Mutating a nanobody against a bacterial A/B barrel protein

The target is a stress-response A/B barrel domain-containing protein from bacteria.

Target sequence: MVLFEFNEEATKDVIDNIFIELSGLQACCPGILHYAGGPYSSPEGMNGGYTHGFLMTFDSAESRDIYLPHPEHERVKALILPHIENVVAFDCEDHS

Starting nanobody, numbered sequentially along the chain: QLQLVESGGGLVQAGGSLRLSCTASGSAYAMGWFRQGPGKEREFVAVIIWGSGTTYYVDSVKGRFTISRDNAKNTLYLQMNSLKSEDTAVYYCAAFPSEYSGKKYWGKGTRVTVSS

In silico complex, binder last:
Amino acid sequence: MVLFEFNEEATKDVIDNIFIELSGLQACCPGILHYAGGPYSSPEGMNGGYTHGFLMTFDSAESRDIYLPHPEHERVKALILPHIENVVAFDCEDHS
Amino acid sequence: QLQLVESGGGLVQAGGSLRLSCTASGSAYAMGWFRQGPGKEREFVAVIIWGSGTTYYVDSVKGRFTISRDNAKNTLYLQMNSLKSEDTAVYYCAAFPSEYSGKKYWGKGTRVTVSS
């Protein structure tokens, strides 16, 4: 799970492109089961200042560990970095 | 505090080239270049992830500008080729100390003027 707070310089078009690129990462690596991402939409306002996020689910920790250093993942991180204020990544195991 | 010192700005004719340099006093996760043209807000130009060397450019400079680094000298470069009048700006070096925060350290800027 990853949460973003974008900076004031990030336009709507830039943010939309970031989520297109993030969704496209599903094609770079085997073992990605699910992807969902977009803007915060809850009326509760419990988002802690983070405005967007995505969830990516892997079939194993091994598949995730192949993805993390992947050149396409690194390219997308580089294109995001100039536009963020804060990022948090929370990688957890399925509790089951 | 991380300190950044730019150099290499100047006056150049359209179609010409310049090389900007930025020396950092310490390490960062990534470094990059931003620019501010007359009457405009500061805009992103290019970034390099220091460890991996991965780069990203704004579309308007792709194929014309090349960002690079010298690890031994803690120095960031921007090679600017095929310069256009629209590239006229104050160019700022920026350092990103962390991949998890957009907090940046800024240089003082170096002026680039492209004459037609």

Every structure and outcome here is computed, not measured, with each effect judged by comparing predicted interfaces.

1. Problem: What happens when G102A adds a methyl group in the binder's CDR3 loop? Solution: The design ranks lower than the starting nanobody. Gly102 forms a backbone-to-backbone hydrogen bond with Glu85, in a strand of the target, whereas the alanine version cannot be placed on the target with confidence. Such a close approach may leave little room for a side chain, or may need backbone angles that only glycine adopts easily.

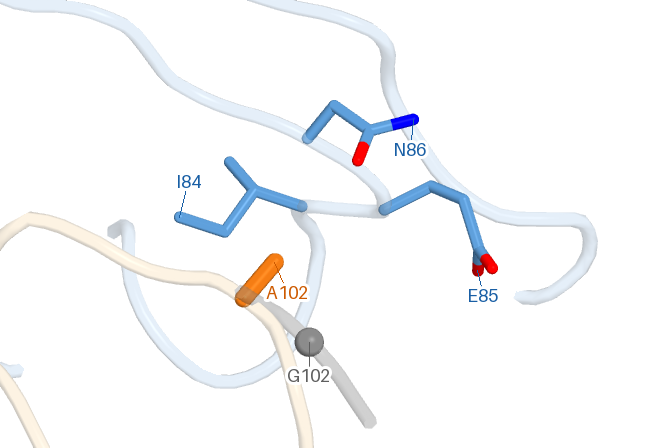
G102A beside target Ile84, Glu85 and Asn86, with the old residue in gray, the new side chain in orange and target residues in blue. These views use one predicted model apiece and draw its polar contacts as dashes; a bond that most other predictions lack is treated as absent in the text.

2. Problem: How does Y100E, which trades an aromatic ring in CDR3 for an acid, change things? Solution: It ranks about the same, so the starting nanobody remains the best design so far. Tyr100 makes a backbone hydrogen bond with target Val87, while Glu100 only brushes Val87 and Val88. Meanwhile binder Phe34 comes to rest against target Pro82, which may offset the loss.

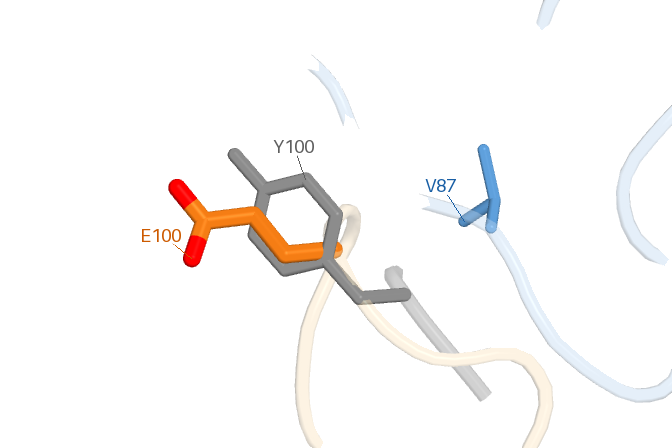
Y100E shown with target Val87.

3. Problem: Suppose G102R puts a long, positively charged side chain in place of the CDR3 glycine; what follows? Solution: By the model, this design is less likely to bind. No reliable complex emerges to preserve the backbone bond with target Glu85. Arginine could in principle pair with that glutamate, but any such attraction seems not to repay the loss of glycine.

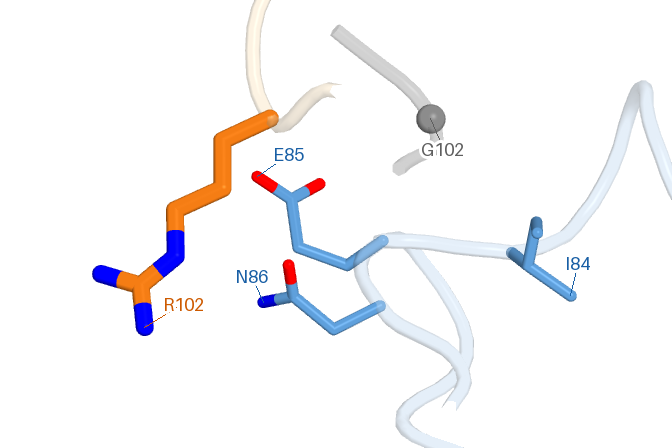
G102R laid onto the earlier design's pose, near target Ile84, Glu85 and Asn86.

4. Problem: What does K104T do near the end of CDR3? Solution: The design ranks far lower. Lys104 only grazes target Asn7, yet with threonine the binder's position becomes uncertain. That slight contact does not explain so large an effect; the lysine's charge or its influence on loop shape may be involved.

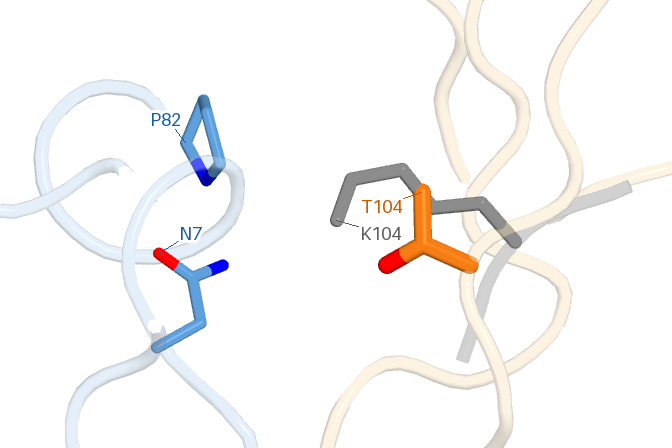
K104T with target Asn7 and Pro82.

5. Problem: How does the binder fare with E99L, a hydrophobic replacement for an acid in CDR3? Solution: The model makes it far less likely to bind. Glu99 forms a salt bridge with Lys77, in a helical part of the target. Leucine has no charge to offer the lysine, a plausible reason why the prediction finds no convincing arrangement of the two proteins.

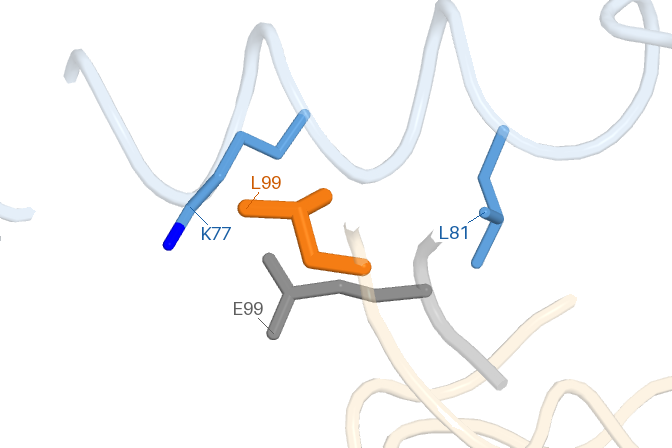
E99L next to target Lys77 and Leu81.

6. Problem: What comes of S52M, which lengthens a small side chain in CDR2? Solution: It ranks lower than the best design so far. Ser52 makes only glancing contact with target Glu74, and the methionine design has no dependable docking position. A long, nonpolar side chain may be poorly suited to a spot beside a carboxylate.

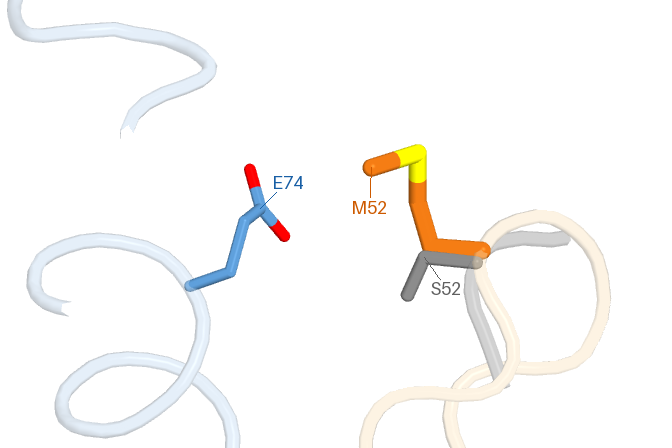
S52M alongside target Glu74.

7. Problem: What if I49F brings an aromatic ring into CDR2? Solution: Binding becomes far less likely, by the model. Ile49 sits against Ala78 in the target's helical stretch, and with phenylalanine the predicted complex is no longer trustworthy. Alanine's tiny side chain lets a partner come close to the helix, so a broad, rigid ring may crowd the fit.

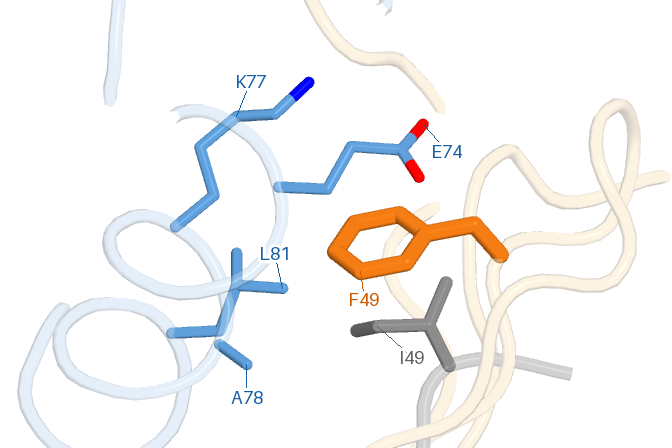
I49F among target Glu74, Lys77, Ala78 and Leu81.

8. Problem: Y29F removes a single hydroxyl group from CDR1; what is the effect? Solution: This design ranks lower. Tyr29 leans on target Leu81, and although phenylalanine keeps the ring, the model cannot settle on how the mutant docks. The hydroxyl appears to matter, though the starting contacts do not show why.

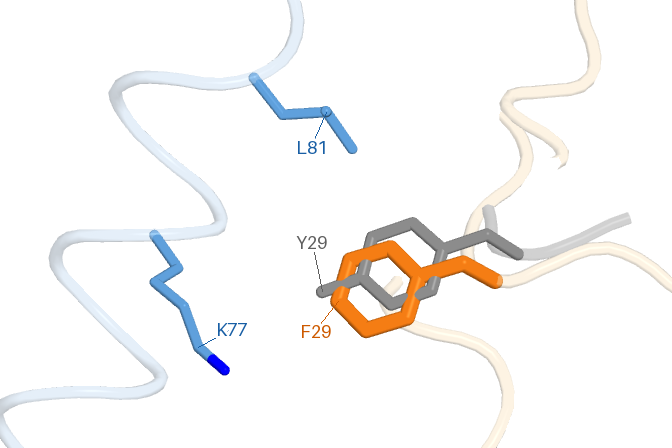
Y29F near target Lys77 and Leu81.

9. Problem: Where does G102E, adding a negative charge to CDR3, leave the design? Solution: It ranks lower, and the starting nanobody is still the best design so far. Glycine's backbone bond to target Glu85 gives way to a doubtful pose. Repulsion between the glutamates is possible, but neutral alanine and positive arginine also rank lower, so losing glycine is the simpler explanation.

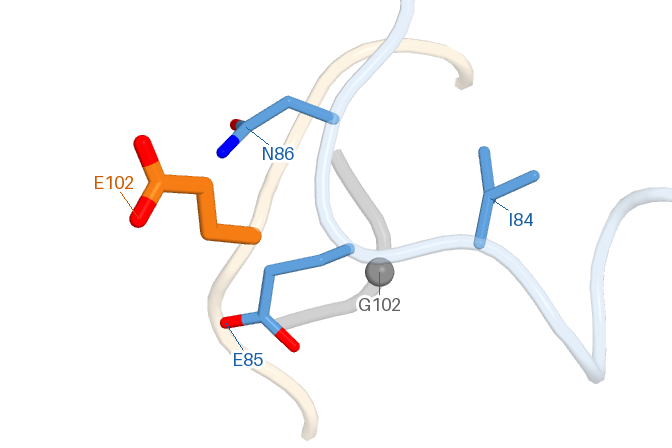
G102E superimposed on the earlier design's pose, with target Ile84, Glu85 and Asn86.

10. Problem: F96Y adds a single hydroxyl group early in CDR3; what is the effect? Solution: The design ranks higher and becomes the best design so far, so Tyr96 is carried forward. Like phenylalanine, it lies against target Leu81. Elsewhere, binder Tyr100 gains packing against target Val87, while binder Val47 loses its contact with target Pro82. The hydroxyl shows no hydrogen bond to the target, so the benefit may come from a small shift in how the binder sits.

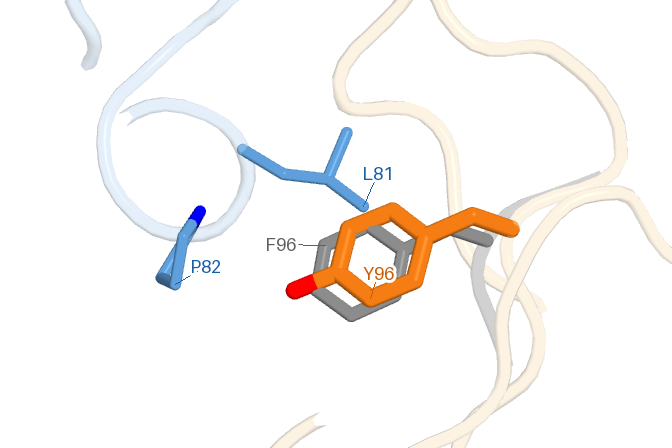
F96Y beside target Leu81 and Pro82.

11. Problem: With Tyr96 in place, what does S98D do in the same loop? Solution: The model rates it less likely to bind. Ser98 just skims target Leu81, whereas Asp98 finds no lasting partner on the target, and binder Tyr100 no longer packs against target Val87. The new charge, right beside binder Glu99, may disturb the loop.

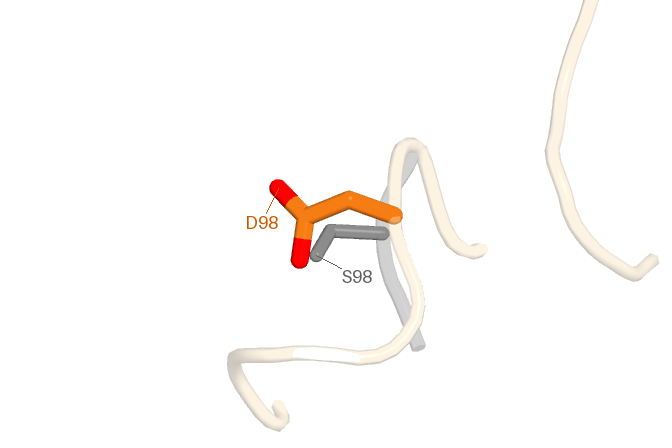
S98D, with no target residue close enough to be drawn.

12. Problem: How does Y96Q, exchanging the ring for a flexible amide, compare? Solution: It ranks far lower. Where Tyr96 rests on target Leu81, Gln96 makes only faint contact with Leu81 and Ile84. Binder Tyr29 gains a hydrogen bond to target Lys77, and binder Ile49 gains packing against Lys77 and Leu81, but these additions apparently cannot make up for the ring.

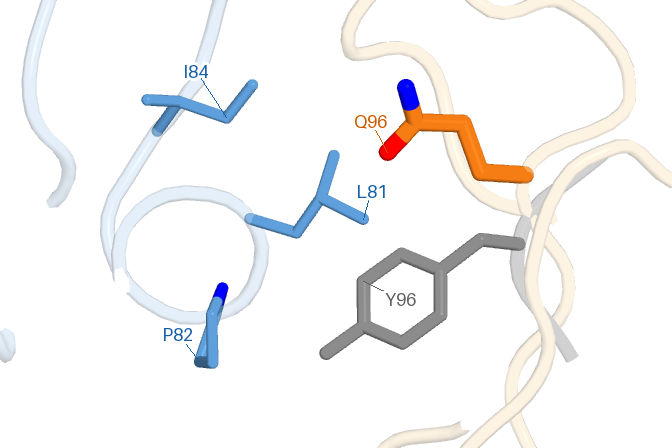
Y96Q with target Leu81, Pro82 and Ile84.

13. Problem: What about Y96V, which puts a small, branched hydrophobic residue there? Solution: By the model, the design is far less likely to bind. Tyrosine's contact with target Leu81 is replaced by an unreliable placement of the whole binder. Taken with the phenylalanine and glutamine designs, this suggests that position 96 needs the reach and flat surface of an aromatic ring.

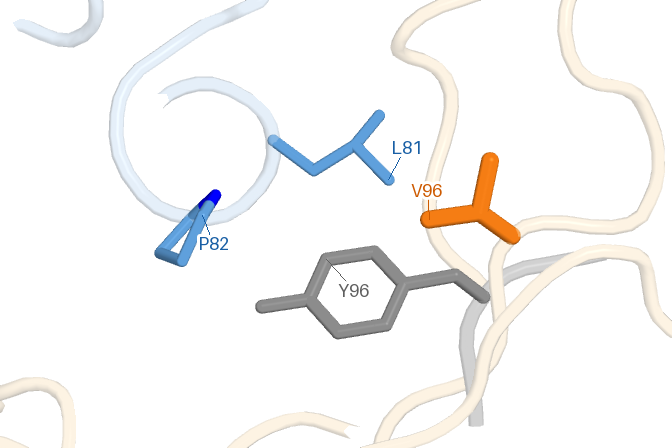
Y96V next to target Leu81 and Pro82.

14. Problem: What happens when Y100V makes the same exchange further along CDR3? Solution: The ranking is essentially unchanged, and Tyr100 stays. Valine keeps both the backbone hydrogen bond and the packing with target Val87. A backbone bond needs no particular side chain, and valine suits strand-like geometry. Since glutamate also makes little difference here, the position appears tolerant.

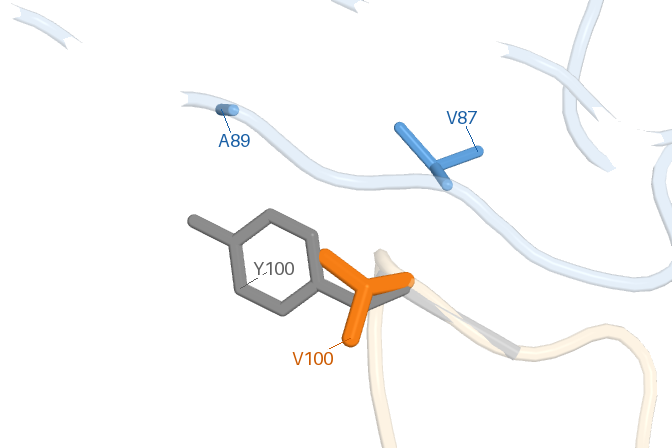
Y100V alongside target Val87 and Ala89.

15. Problem: How does E99S, which shortens the CDR3 acid to a neutral polar residue, turn out? Solution: It ranks far lower than the best design so far. Serine cannot form Glu99's salt bridge with target Lys77, and the model loses confidence in the docking. Both a polar and a nonpolar replacement fare badly, which points to the charge pair as the important feature.

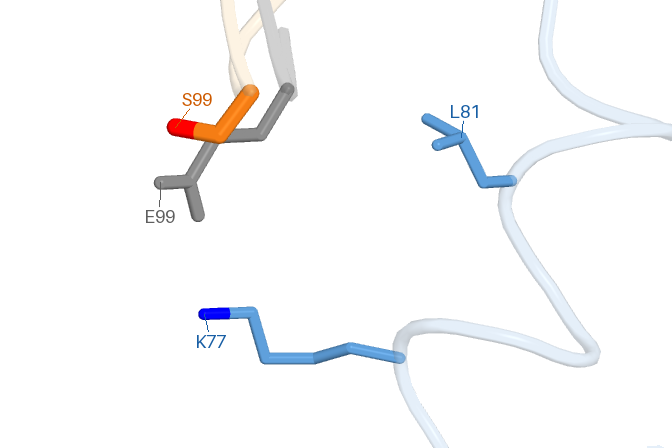
E99S near target Lys77 and Leu81.

16. Problem: I49L moves a branch point in CDR2 without changing the side chain's size; what results? Solution: The design is more likely to bind, by the model, and Leu49 joins Tyr96 in the best design so far. Leucine keeps isoleucine's contact with target Ala78 and also reaches Glu74, one helical turn away. Branching farther from the backbone probably lets it follow the helix surface without the bulk of phenylalanine.

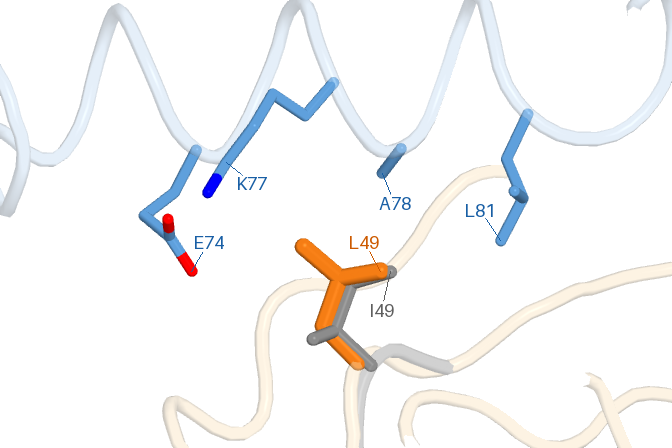
I49L among target Glu74, Lys77, Ala78 and Leu81.

17. Problem: What follows when P97I replaces the proline in CDR3? Solution: This design ranks higher, and Ile97 is carried forward. Neither residue holds a consistent contact with the target, but binder Tyr100 now also packs against target Ala89. The effect is presumably indirect: lifting proline's backbone constraint may let the loop lie better along the target strand.

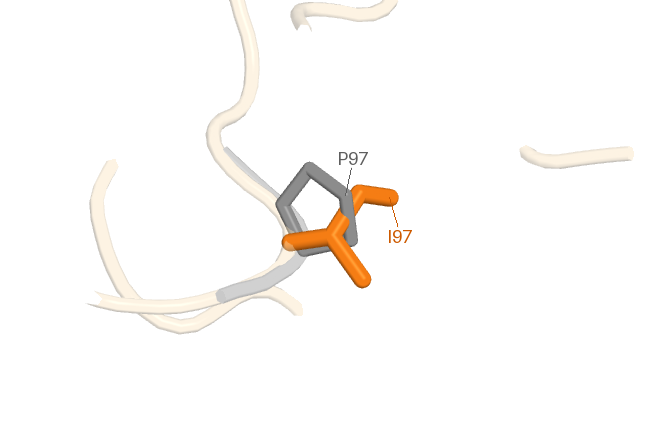
P97I, with no target residue near enough to appear.

18. Problem: How does the design respond to Y56L, an aromatic-to-aliphatic mutation at the far end of CDR2? Solution: It ranks far lower. In the best design so far, Tyr56 spans target Ala78, Leu79 and Pro82. Leucine still meets Ala78 and Leu79 but misses Pro82, suggesting that hydrophobic character alone is not enough to cover this patch.

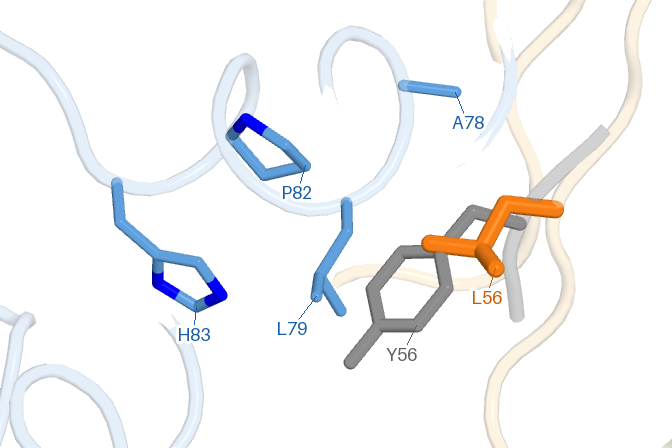
Y56L with target Ala78, Leu79, Pro82 and His83.

19. Problem: What does Y56R do, with its long, positively charged side chain? Solution: The model finds it far less likely to bind, so Tyr56 stays. Arginine likewise keeps target Ala78 and Leu79 and loses Pro82. Two very different replacements give up the same contact, which suggests that the tyrosine's shape matters; aromatic rings often pack well against proline.

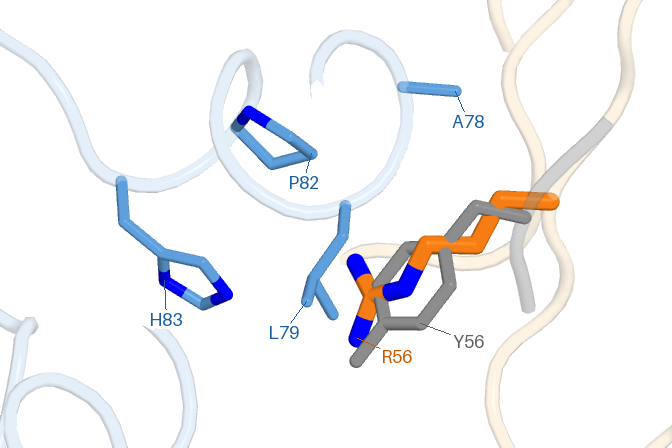
Y56R beside target Ala78, Leu79, Pro82 and His83.

The best design overall is I49L/F96Y/P97I. It ranks far higher than the starting nanobody, and its interface is predicted with moderate confidence.

Final sequence: QLQLVESGGGLVQAGGSLRLSCTASGSAYAMGWFRQGPGKEREFVAVILWGSGTTYYVDSVKGRFTISRDNAKNTLYLQMNSLKSEDTAVYYCAAYISEYSGKKYWGKGTRVTVSS

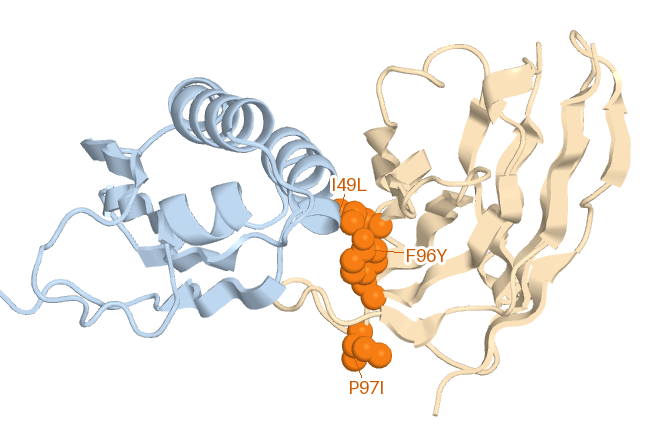
The whole final complex, with the target in pale blue, the binder in pale orange and the I49L/F96Y/P97I side chains as orange spheres.

What, then, does this target want from a binder? Along its helical surface, the predictions favor closely fitted hydrophobic and aromatic side chains. Binder Leu49 covers target Glu74 and Ala78, Tyr56 spans target Ala78, Leu79 and Pro82, Phe44 also meets that proline, and Tyr29 and Tyr96 rest on target Leu81. At both 29 and 96, tyrosine is preferred to phenylalanine. The predictions also favor binder Glu99 opposite target Lys77, and a small polar residue at binder position 52, where serine hydrogen-bonds to target Glu74 in the final design. Nearby, binder Thr54 lies against target Glu74 and Arg75.

Along the target strand, the modelled hydrogen bonds run between backbones, from binder Gly102 to target Glu85 and from binder Tyr100 to target Val87. Position 102 favors glycine, position 100 tolerates the replacements tried, and isoleucine is preferred to proline at 97. The binder changes that the predictions discourage are removing the ring at 56 or 96, removing the charge at 99, adding bulk at 49, 52 or 102, placing aspartate at 98, and exchanging Lys104 for threonine, however little that lysine seems to touch the target.